The starting design is a 74-residue helical minibinder that rests its second helix, third helix and tail against its target, an antitoxin SocA-like Panacea domain-containing protein from Bifidobacteriaceae.

Target sequence: MTTSLDIAAWLVSHHGNNASLSNLSLNKLCYFAQVTALSTDGKTLFDDDIQAWEYGPVCPAVYHAYKHYGRLPVRAPESHVPTLSERENRIMEKTWEKYGWLSPFDLVRLSHRKGCAWSKTYKAGENATISPQLILDSDDVKGFDASATFAHAVIETKARYSNTLRLLEDS

Starting design: MTTLEKLKEFEDEIENLSPDELFDGYDELFELYNKYKKRGPTNEEEREEFTIIFIALDIVQTRFANDPFDDYPR

Computed backbone of the complex, before any changes:
Amino acid sequence: MTTSLDIAAWLVSHHGNNASLSNLSLNKLCYFAQVTALSTDGKTLFDDDIQAWEYGPVCPAVYHAYKHYGRLPVRAPESHVPTLSERENRIMEKTWEKYGWLSPFDLVRLSHRKGCAWSKTYKAGENATISPQLILDSDDVKGFDASATFAHAVIETKARYSNTLRLLEDS
Amino acid sequence: MTTLEKLKEFEDEIENLSPDELFDGYDELFELYNKYKKRGPTNEEEREEFTIIFIALDIVQTRFANDPFDDYPR
Repeated sequence: MTTSLDIAAWLVSHHGNNASLSNLSLNKLCYFAQVTALSTDGKTLFDDDIQAWEYGPVCPAVYHAYKHYGRLPVRAPESHVPTLSERENRIMEKTWEKYGWLSPFDLVRLSHRKGCAWSKTYKAGENATISPQLILDSDDVKGFDASATFAHAVIETKARYSNTLRLLEDS
Repeated sequence: MTTLEKLKEFEDEIENLSPDELFDGYDELFELYNKYKKRGPTNEEEREEFTIIFIALDIVQTRFANDPFDDYPR
């Protein structure tokens, strides 16, 4: 049975050299991989616990395995890199395409939206479980507006307003 | 006060905000960003304002990236 640690190891192995993955972004991407699985065929990707923390959904197993990096980029998988099934690979491809280009800020902000499972679960001082059924019944499965993200604003500003970005570099 | 000094002051002001407070500030700035994006800045003053808005968005986003992610209930 694929675990959240397996998904995190897969992400680091396949994308860690070309994307700046951190403990924070890994946890969010594992969450959104589960969202993607549930959105795709109503089945979980992994059965490990997902909890509502202040900075969004957390897979505690992933958090503890990677916490020694602090805020720094994760350099290597902390567990065996799995061979994923065809279903799991398809889900991870969809996950990366949809969420892999987003900043950690964007990922947490998306999870905090009203109507999403984190917002329905979070209670300060508690590490309440976010159930797969709650995710299925939430706005998480409805996607998001890519044009409302900071990552999109950077892309669009570079493409249309390069002089604006030069002023930023001179400050 | 110069633009750089105002932006540094802004950066200092947001240093202790919670994620939800940062998201609220981001949403306000993003509405301003969208107004300039749709119409395009038409003169040097508007280009400077658009630049400042984008820098402010980046300051908020960067503040978040530098925040500790600790193993306790938050």

The binder's Phe23, Tyr26, Gln61 and Phe64 gather around the target's Phe105, while binder Phe54 lies against target Phe150 and the helix after it. The binder's last residues reach target Tyr55, Tyr63 and Arg71. All structures and binding effects here come from computer prediction, and none is measured. Each round tests one or more swaps in the incumbent, the best binder so far.

## Round 1

After Leu4→Val, is the binder predicted to hold the target more or less avidly?

Result: Apparently neither, and the incumbent stays. Leu4, in the first helix, only grazes target Ser171, and valine makes no lasting contact, so there seems little to lose.

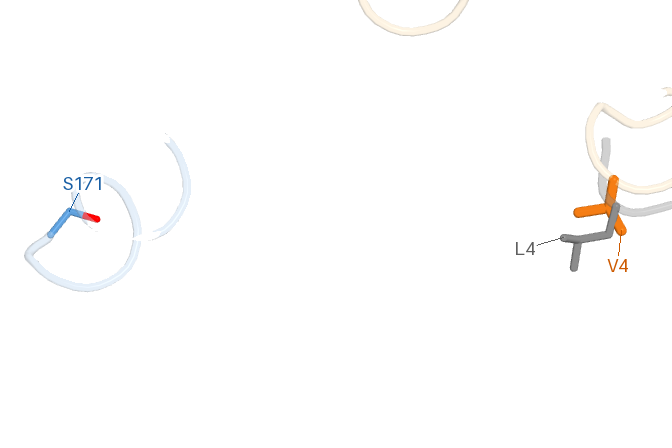
Leu4→Val near target Ser171, with the old side chain gray, the new one orange and target residues blue. Throughout, dashed lines are the polar contacts of just the one model drawn; some don't hold up in repeat predictions, and the text doesn't count them.

## Round 2

Would the Pro19→Ser, Asp20→Glu variant be expected to bind more weakly than the incumbent, or more strongly?

Result: More weakly, most likely, so both swaps are dropped. In the second helix, proline packs against target Glu54 and Tyr55, whereas serine keeps only Tyr55. Glu20 loses a faint touch on target His112, and binder Phe54 leaves target Phe150. Either swap could be responsible.

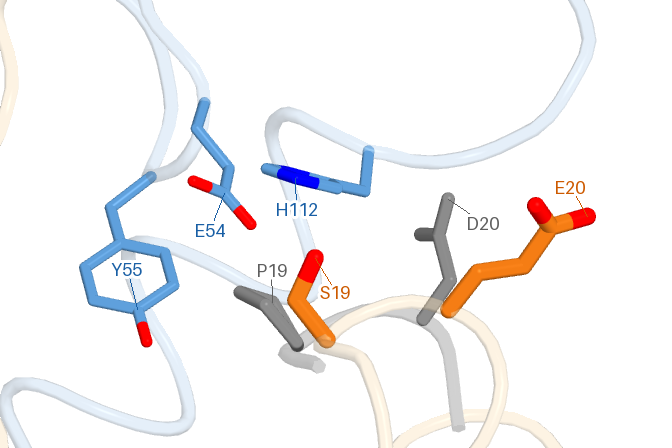
Pro19→Ser and Asp20→Glu with target Glu54, Tyr55 and His112.

## Round 3

Might Tyr26→Phe with Pro68→Ala make this a weaker binder in the model?

Result: Stronger, in fact, and both swaps carry forward. Phe26 gives up a hydrogen bond to the backbone of target Phe150 but still packs against it, Phe105 and Arg109. In the third helix, Pro68 only brushes target Arg71, while Ala68 settles against target Leu24 and Tyr55. That nonpolar fit may help, though the credit cannot be divided.

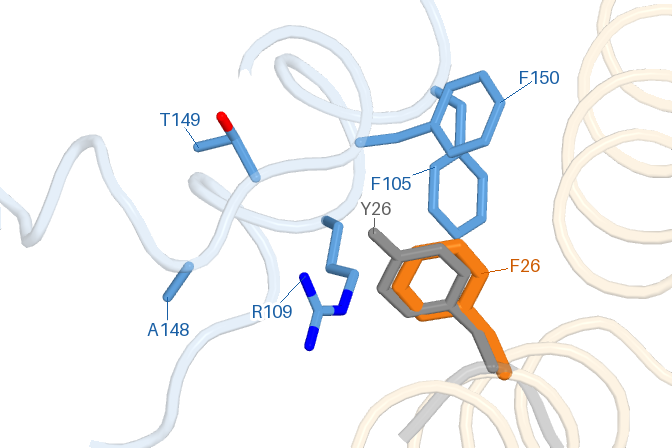
Tyr26→Phe among target Phe105, Arg109 and Phe150.

## Round 4

With Phe23→Asn, Phe64→Met and Asp70→Asn, is the binder predicted to become less sticky?

Result: Yes, far less sticky, and the incumbent stays. Asn23 trades packing on target Phe105, Val108, Arg109 and His112 for a hydrogen bond to Arg109. Met64 keeps target Phe105 but loses Tyr55 and Val108. Asn70 reduces a salt bridge with target Arg71 to a hydrogen bond. Losing the aromatic packing is a plausible cause, but no swap is isolated.

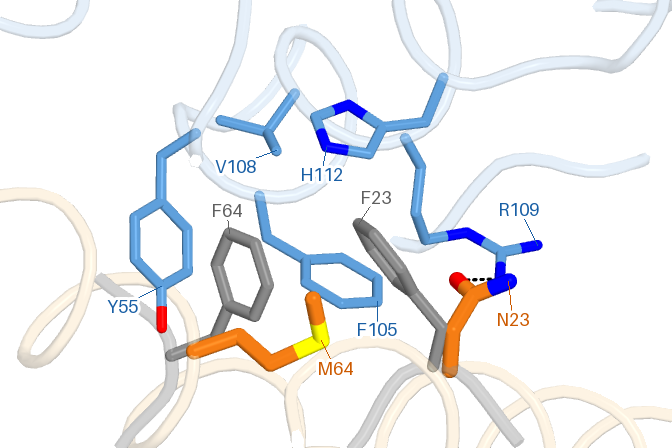
Phe23→Asn and Phe64→Met with target Tyr55, Phe105, Val108, Arg109 and His112.

## Round 5

After Phe69→Asn, is predicted binding more or less avid?

Result: More avid, it seems, and Asn69 joins the incumbent. At the end of the third helix, phenylalanine lies against target Ser22, Leu24 and Arg71. Asparagine packs on target Gly70 and Arg71 and hydrogen-bonds to the Leu24 backbone, which suggests that this site can accommodate a polar group.

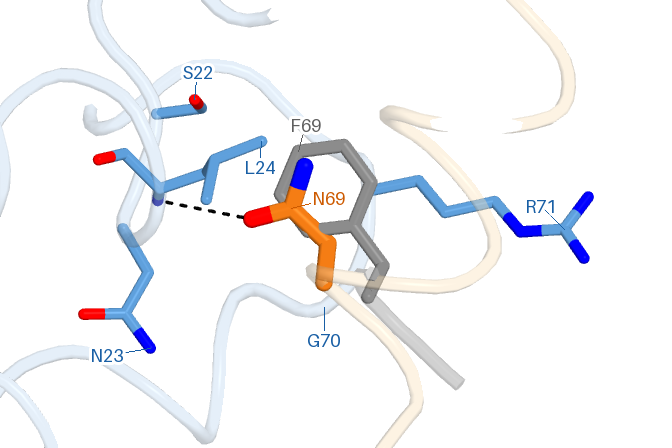
Phe69→Asn beside target Ser22, Leu24, Gly70 and Arg71.

## Round 6

Would Tyr33→Glu, Asn69→Asp and Tyr72→Trp give weaker or stronger modelled binding than the incumbent's?

Result: Much weaker, so none is kept. Tyr33 hydrogen-bonds to target Thr157 and the Ala153 backbone, whereas glutamate loses those bonds and sits near the like-charged target Glu156. Asp69 retains only target Arg71. Trp72 spreads over target Leu24, Asn27, Trp53 and Tyr63, where tyrosine just skims Tyr63. Repulsion and lost hydrogen bonds may outweigh any benefit from that packing.

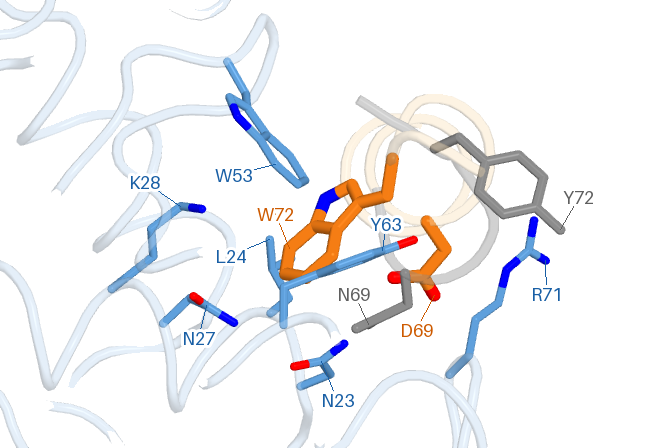
Tyr72→Trp and Asn69→Asp near target Leu24, Asn27, Trp53, Tyr63 and Arg71.

## Round 7

Might Asp71→Lys weaken the predicted binding?

Result: Not weaker, just about equivalent, so Asp71 stays. This tail residue still packs on target Tyr55 as lysine, but loses its hydrogen bonds to target Tyr55 and Tyr63. Neither those bonds nor the negative charge appears essential.

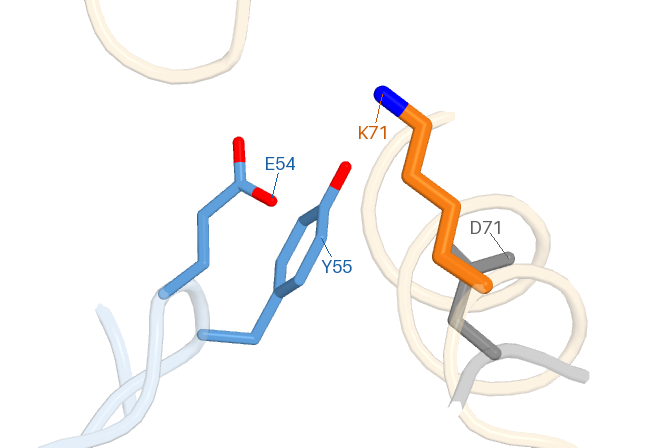
Asp71→Lys beside target Glu54 and Tyr55.

## Round 8

With Gln61→His, does the modelled binder become less sticky?

Result: Yes, far less sticky, and Gln61 stays. Both side chains pack on target Phe105 and Phe150, and histidine even adds a hydrogen bond to target Ser103. Binder Asn69, however, loses its hold on target Leu24 and Gly70. That also happens in round 7 at no evident cost, so the contacts leave this drop unexplained.

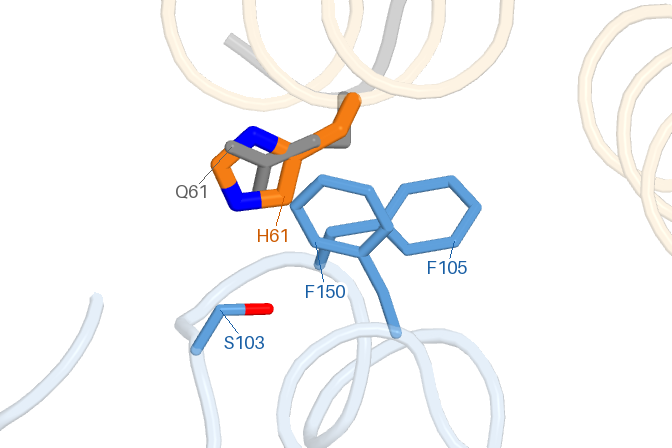
Gln61→His with target Ser103, Phe105 and Phe150.

## Round 9

After Asn66→Tyr, Ala68→Val and Asp70→Trp, is the binder expected to bind more or less avidly?

Result: Less avidly, it seems, and the incumbent stands. Tyr66 adds a hydrogen bond to target Arg71, while Trp70 packs on that arginine but cannot keep aspartate's salt bridge. Val68 touches target Leu24 and Tyr55, as alanine does. The lost charge pairing or the extra bulk could be the cost.

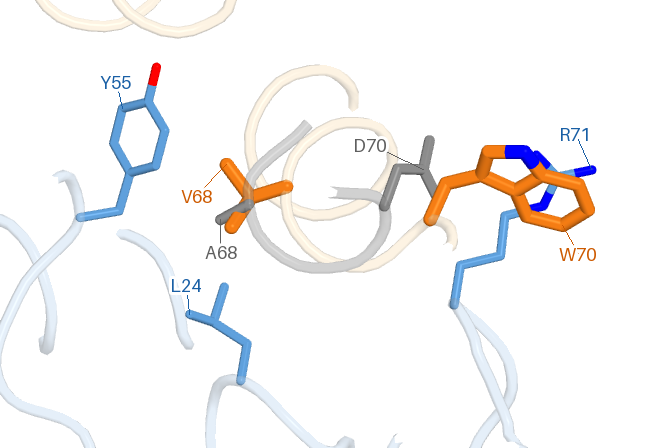
Asp70→Trp and Ala68→Val with target Leu24, Tyr55 and Arg71.

## Round 10

Would the Ala68→Leu variant be predicted to bind more weakly or more strongly than the incumbent?

Result: Far more weakly, so Ala68 remains. Leucine keeps target Leu24 but loses Tyr55. Nearby, binder Asn66 and Asp70 lose their packing and salt bridge, respectively, with target Arg71. A larger side chain probably stops this end of the helix from seating closely.

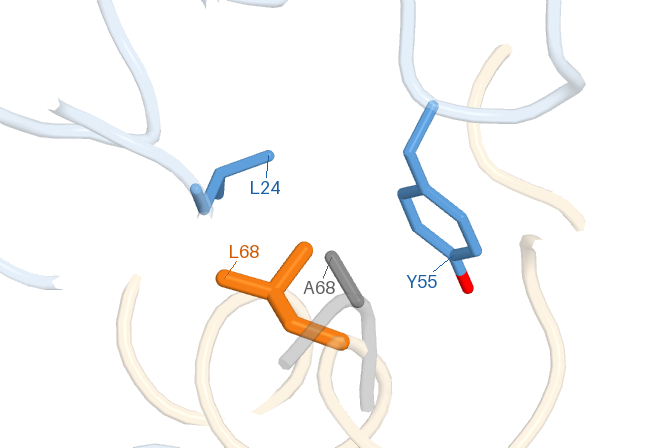
Ala68→Leu beside target Leu24 and Tyr55.

## Round 11

Might Phe26→Ser make for a weaker binder in the prediction?

Result: Yes, much weaker, and Phe26 is retained. Its ring packs against target Phe105, Arg109 and Phe150, a space that small, polar serine is unlikely to fill. The variant cannot be placed reliably on the target, so its contacts are unknown.

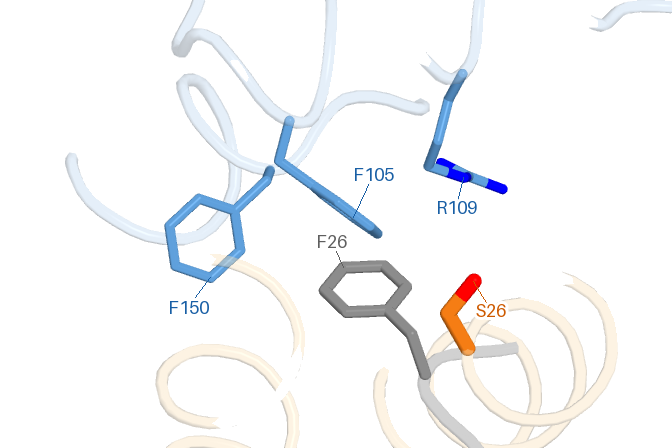
Phe26→Ser with target Phe105, Arg109 and Phe150.

## Round 12

With Tyr33→Phe, Phe64→His and Ala65→Met, is the binder expected to become less sticky?

Result: Yes, far less sticky, and all are discarded. Without its hydroxyl, Phe33 loses the hydrogen bonds to target Ala153 and Thr157 and hardly reaches either. His64 keeps phenylalanine's partners but brings a more polar ring to a hydrophobic patch. Met65 packs on target Leu24, Pro104 and Phe105, where alanine makes only glancing contact. Any of these could contribute.

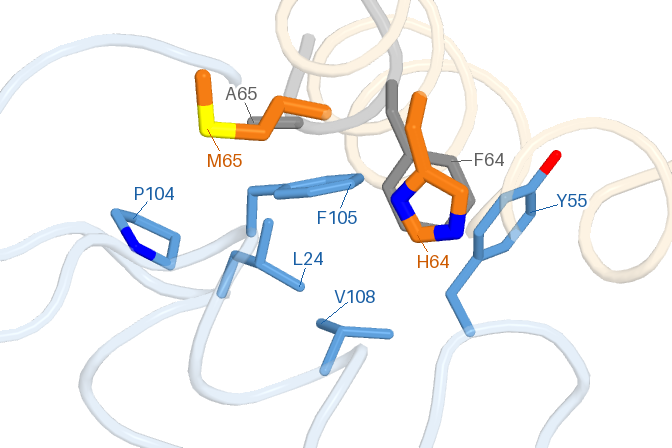
Phe64→His and Ala65→Met among target Leu24, Tyr55, Pro104, Phe105 and Val108.

## Round 13

After Asn69→Tyr, is modelled binding more or less avid?

Result: Apparently neither, so Asn69 stays. Tyrosine gives up the hydrogen bond to target Leu24 and packs on target Ser22, Leu24 and Arg71, as phenylalanine does. Binder Asp71 gains contact with target Trp53 and the Tyr55 backbone, perhaps compensating. A large ring is evidently tolerable here.

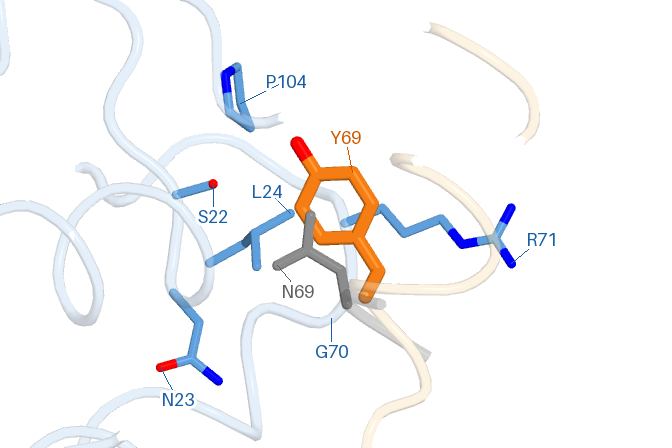
Asn69→Tyr near target Ser22, Leu24, Gly70 and Arg71.

## Round 14

Would the Asn69→Ser variant be expected to bind more weakly than the incumbent, or more strongly?

Result: More strongly, most likely, and Ser69 carries forward. Serine scarcely touches target Leu24 and Arg71, so asparagine's hydrogen bond seems dispensable. Binder Asp71 makes the same gains as in round 13, and binder Arg74 reaches target Gly125. The benefit may lie in how the tail settles.

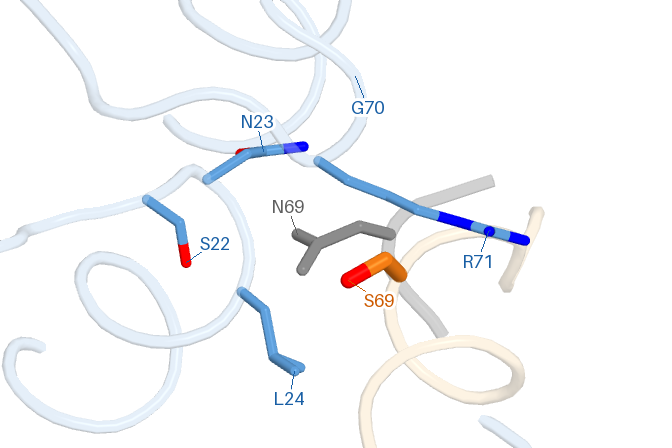
Asn69→Ser near target Leu24, Gly70 and Arg71.

## Round 15

Might Pro19→Lys, Pro41→Ile and Tyr72→Phe weaken the predicted binding?

Result: They strengthen it, in fact, and all join the incumbent. Lys19 keeps proline's packing on target Tyr55 and reaches far enough to hydrogen-bond to target His112 and the Glu54 backbone. Ile41, in a loop where proline has no stable contact, packs on target Tyr161. Phe72, like tyrosine, only brushes target Trp53 and Tyr63. The first two look the likelier contributors, though neither is tested alone.

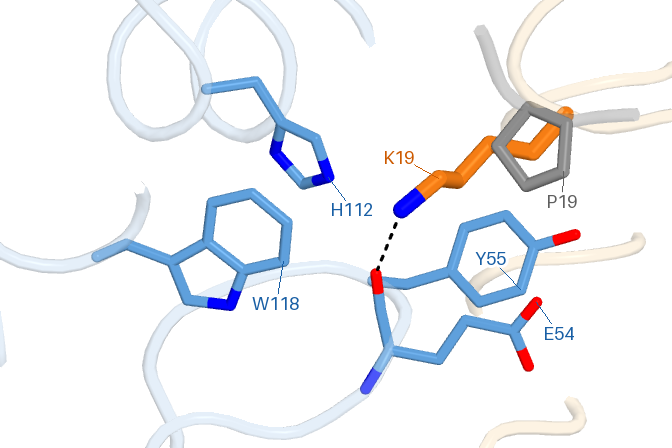
Pro19→Lys with target Glu54, Tyr55, His112 and Trp118.

## Round 16

With Asp27→Gln, is the binder predicted to become less sticky?

Result: No, about equally sticky, so Asp27 stays. Its salt bridge to target Arg109 becomes a hydrogen bond, suggesting that a neutral polar partner serves about as well.

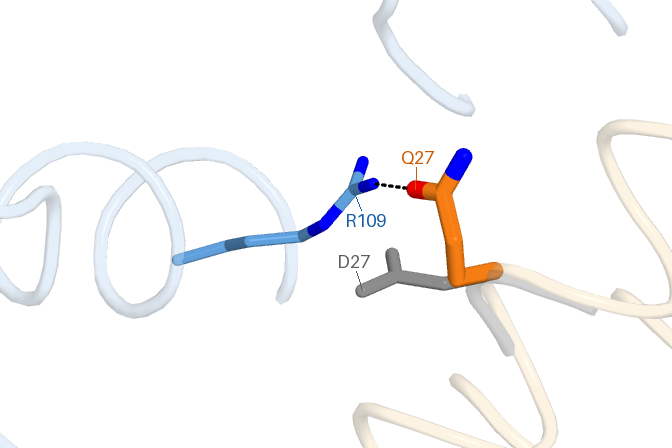
Asp27→Gln facing target Arg109.

## Round 17

After Lys37→Leu and Gln61→His, is predicted binding more or less avid?

Result: Less avid, it seems, and both are dropped. Leu37 exchanges a salt bridge with target Glu156 for packing on target Glu156, Arg160 and Tyr161. His61 again keeps target Phe105 and Phe150 and bonds to Ser103. Since histidine alone fares badly in round 8, leucine need not be at fault.

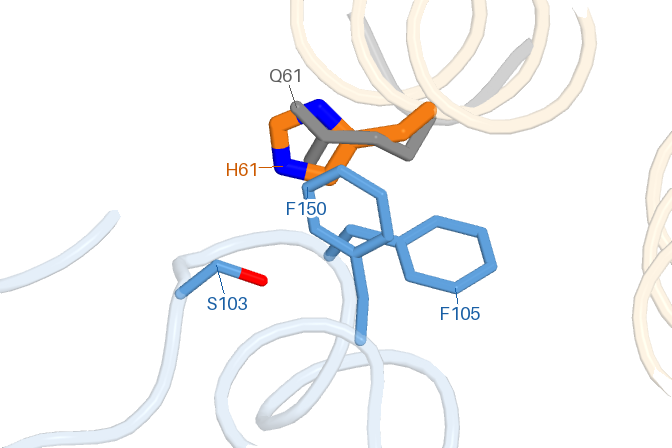
Gln61→His beside target Ser103, Phe105 and Phe150.

## Round 18

Would the Pro73→Tyr variant bind more weakly or more strongly than the incumbent in the model?

Result: More weakly, most likely, so Pro73 stays. Proline rests on target Trp53 and Tyr63, whereas tyrosine moves over to hydrogen-bond with the backbone of target Asn23, Leu24 and Gly70. Binder Phe72 gains packing, but binder Asn66, Ala68 and Asp71 each lose some. Proline's rigid ring may hold the tail in a more favorable position.

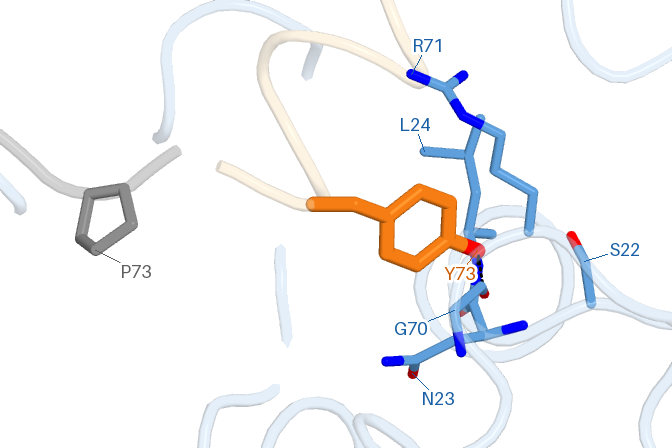
Pro73→Tyr near target Asn23, Leu24, Gly70 and Arg71, with the old binder overlaid on the new pose.

## What the target wants

The best design is the incumbent from round 15, carrying Pro19→Lys, Tyr26→Phe, Pro41→Ile, Pro68→Ala, Phe69→Ser and Tyr72→Phe. Its interface is modelled with confidence, and it is predicted to bind far better than the start.

Final design: MTTLEKLKEFEDEIENLSKDELFDGFDELFELYNKYKKRGITNEEEREEFTIIFIALDIVQTRFANDASDDFPR

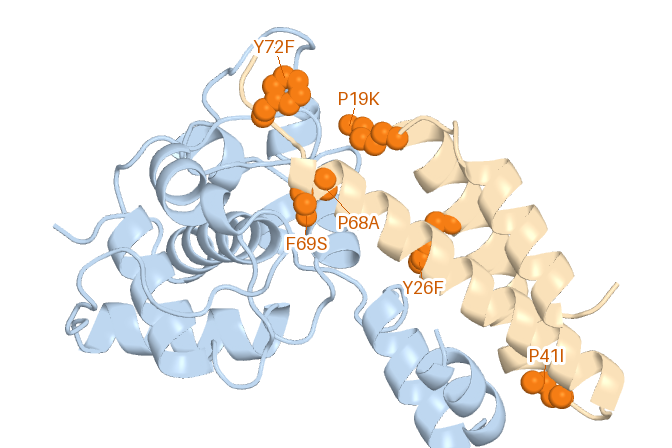
The final complex, with the target pale blue, the binder pale orange and side chains that differ from the start as orange spheres.

The predictions favor an aromatic core, with binder Phe23, Phe26 and Phe64 around target Phe105. The evidence is most direct for Phe26, since the others change only alongside further swaps. Binder Phe54, never varied, extends this packing from target Phe150 to Thr157. At binder position 61, glutamine is preferred to histidine.

Around that core, they favor alanine at binder position 68, against target Leu24 and Tyr55, serine at 69 and proline at 73. Grouped swaps give more tentative support to binder Lys19 reaching target Glu54 and His112, Tyr33 bonding to target Ala153 and Thr157, Ile41 on target Tyr161, and Asp70 paired with target Arg71. Binder positions 4, 27 and 71 tolerate the alternatives tried.

The predictions argue against replacing core rings with small polar groups, crowding binder position 68 and, less certainly, placing an acid beside target Glu156. New hydrogen bonds alone are a poor guide, as binder His61 and Tyr73 both make them while predicted binding falls.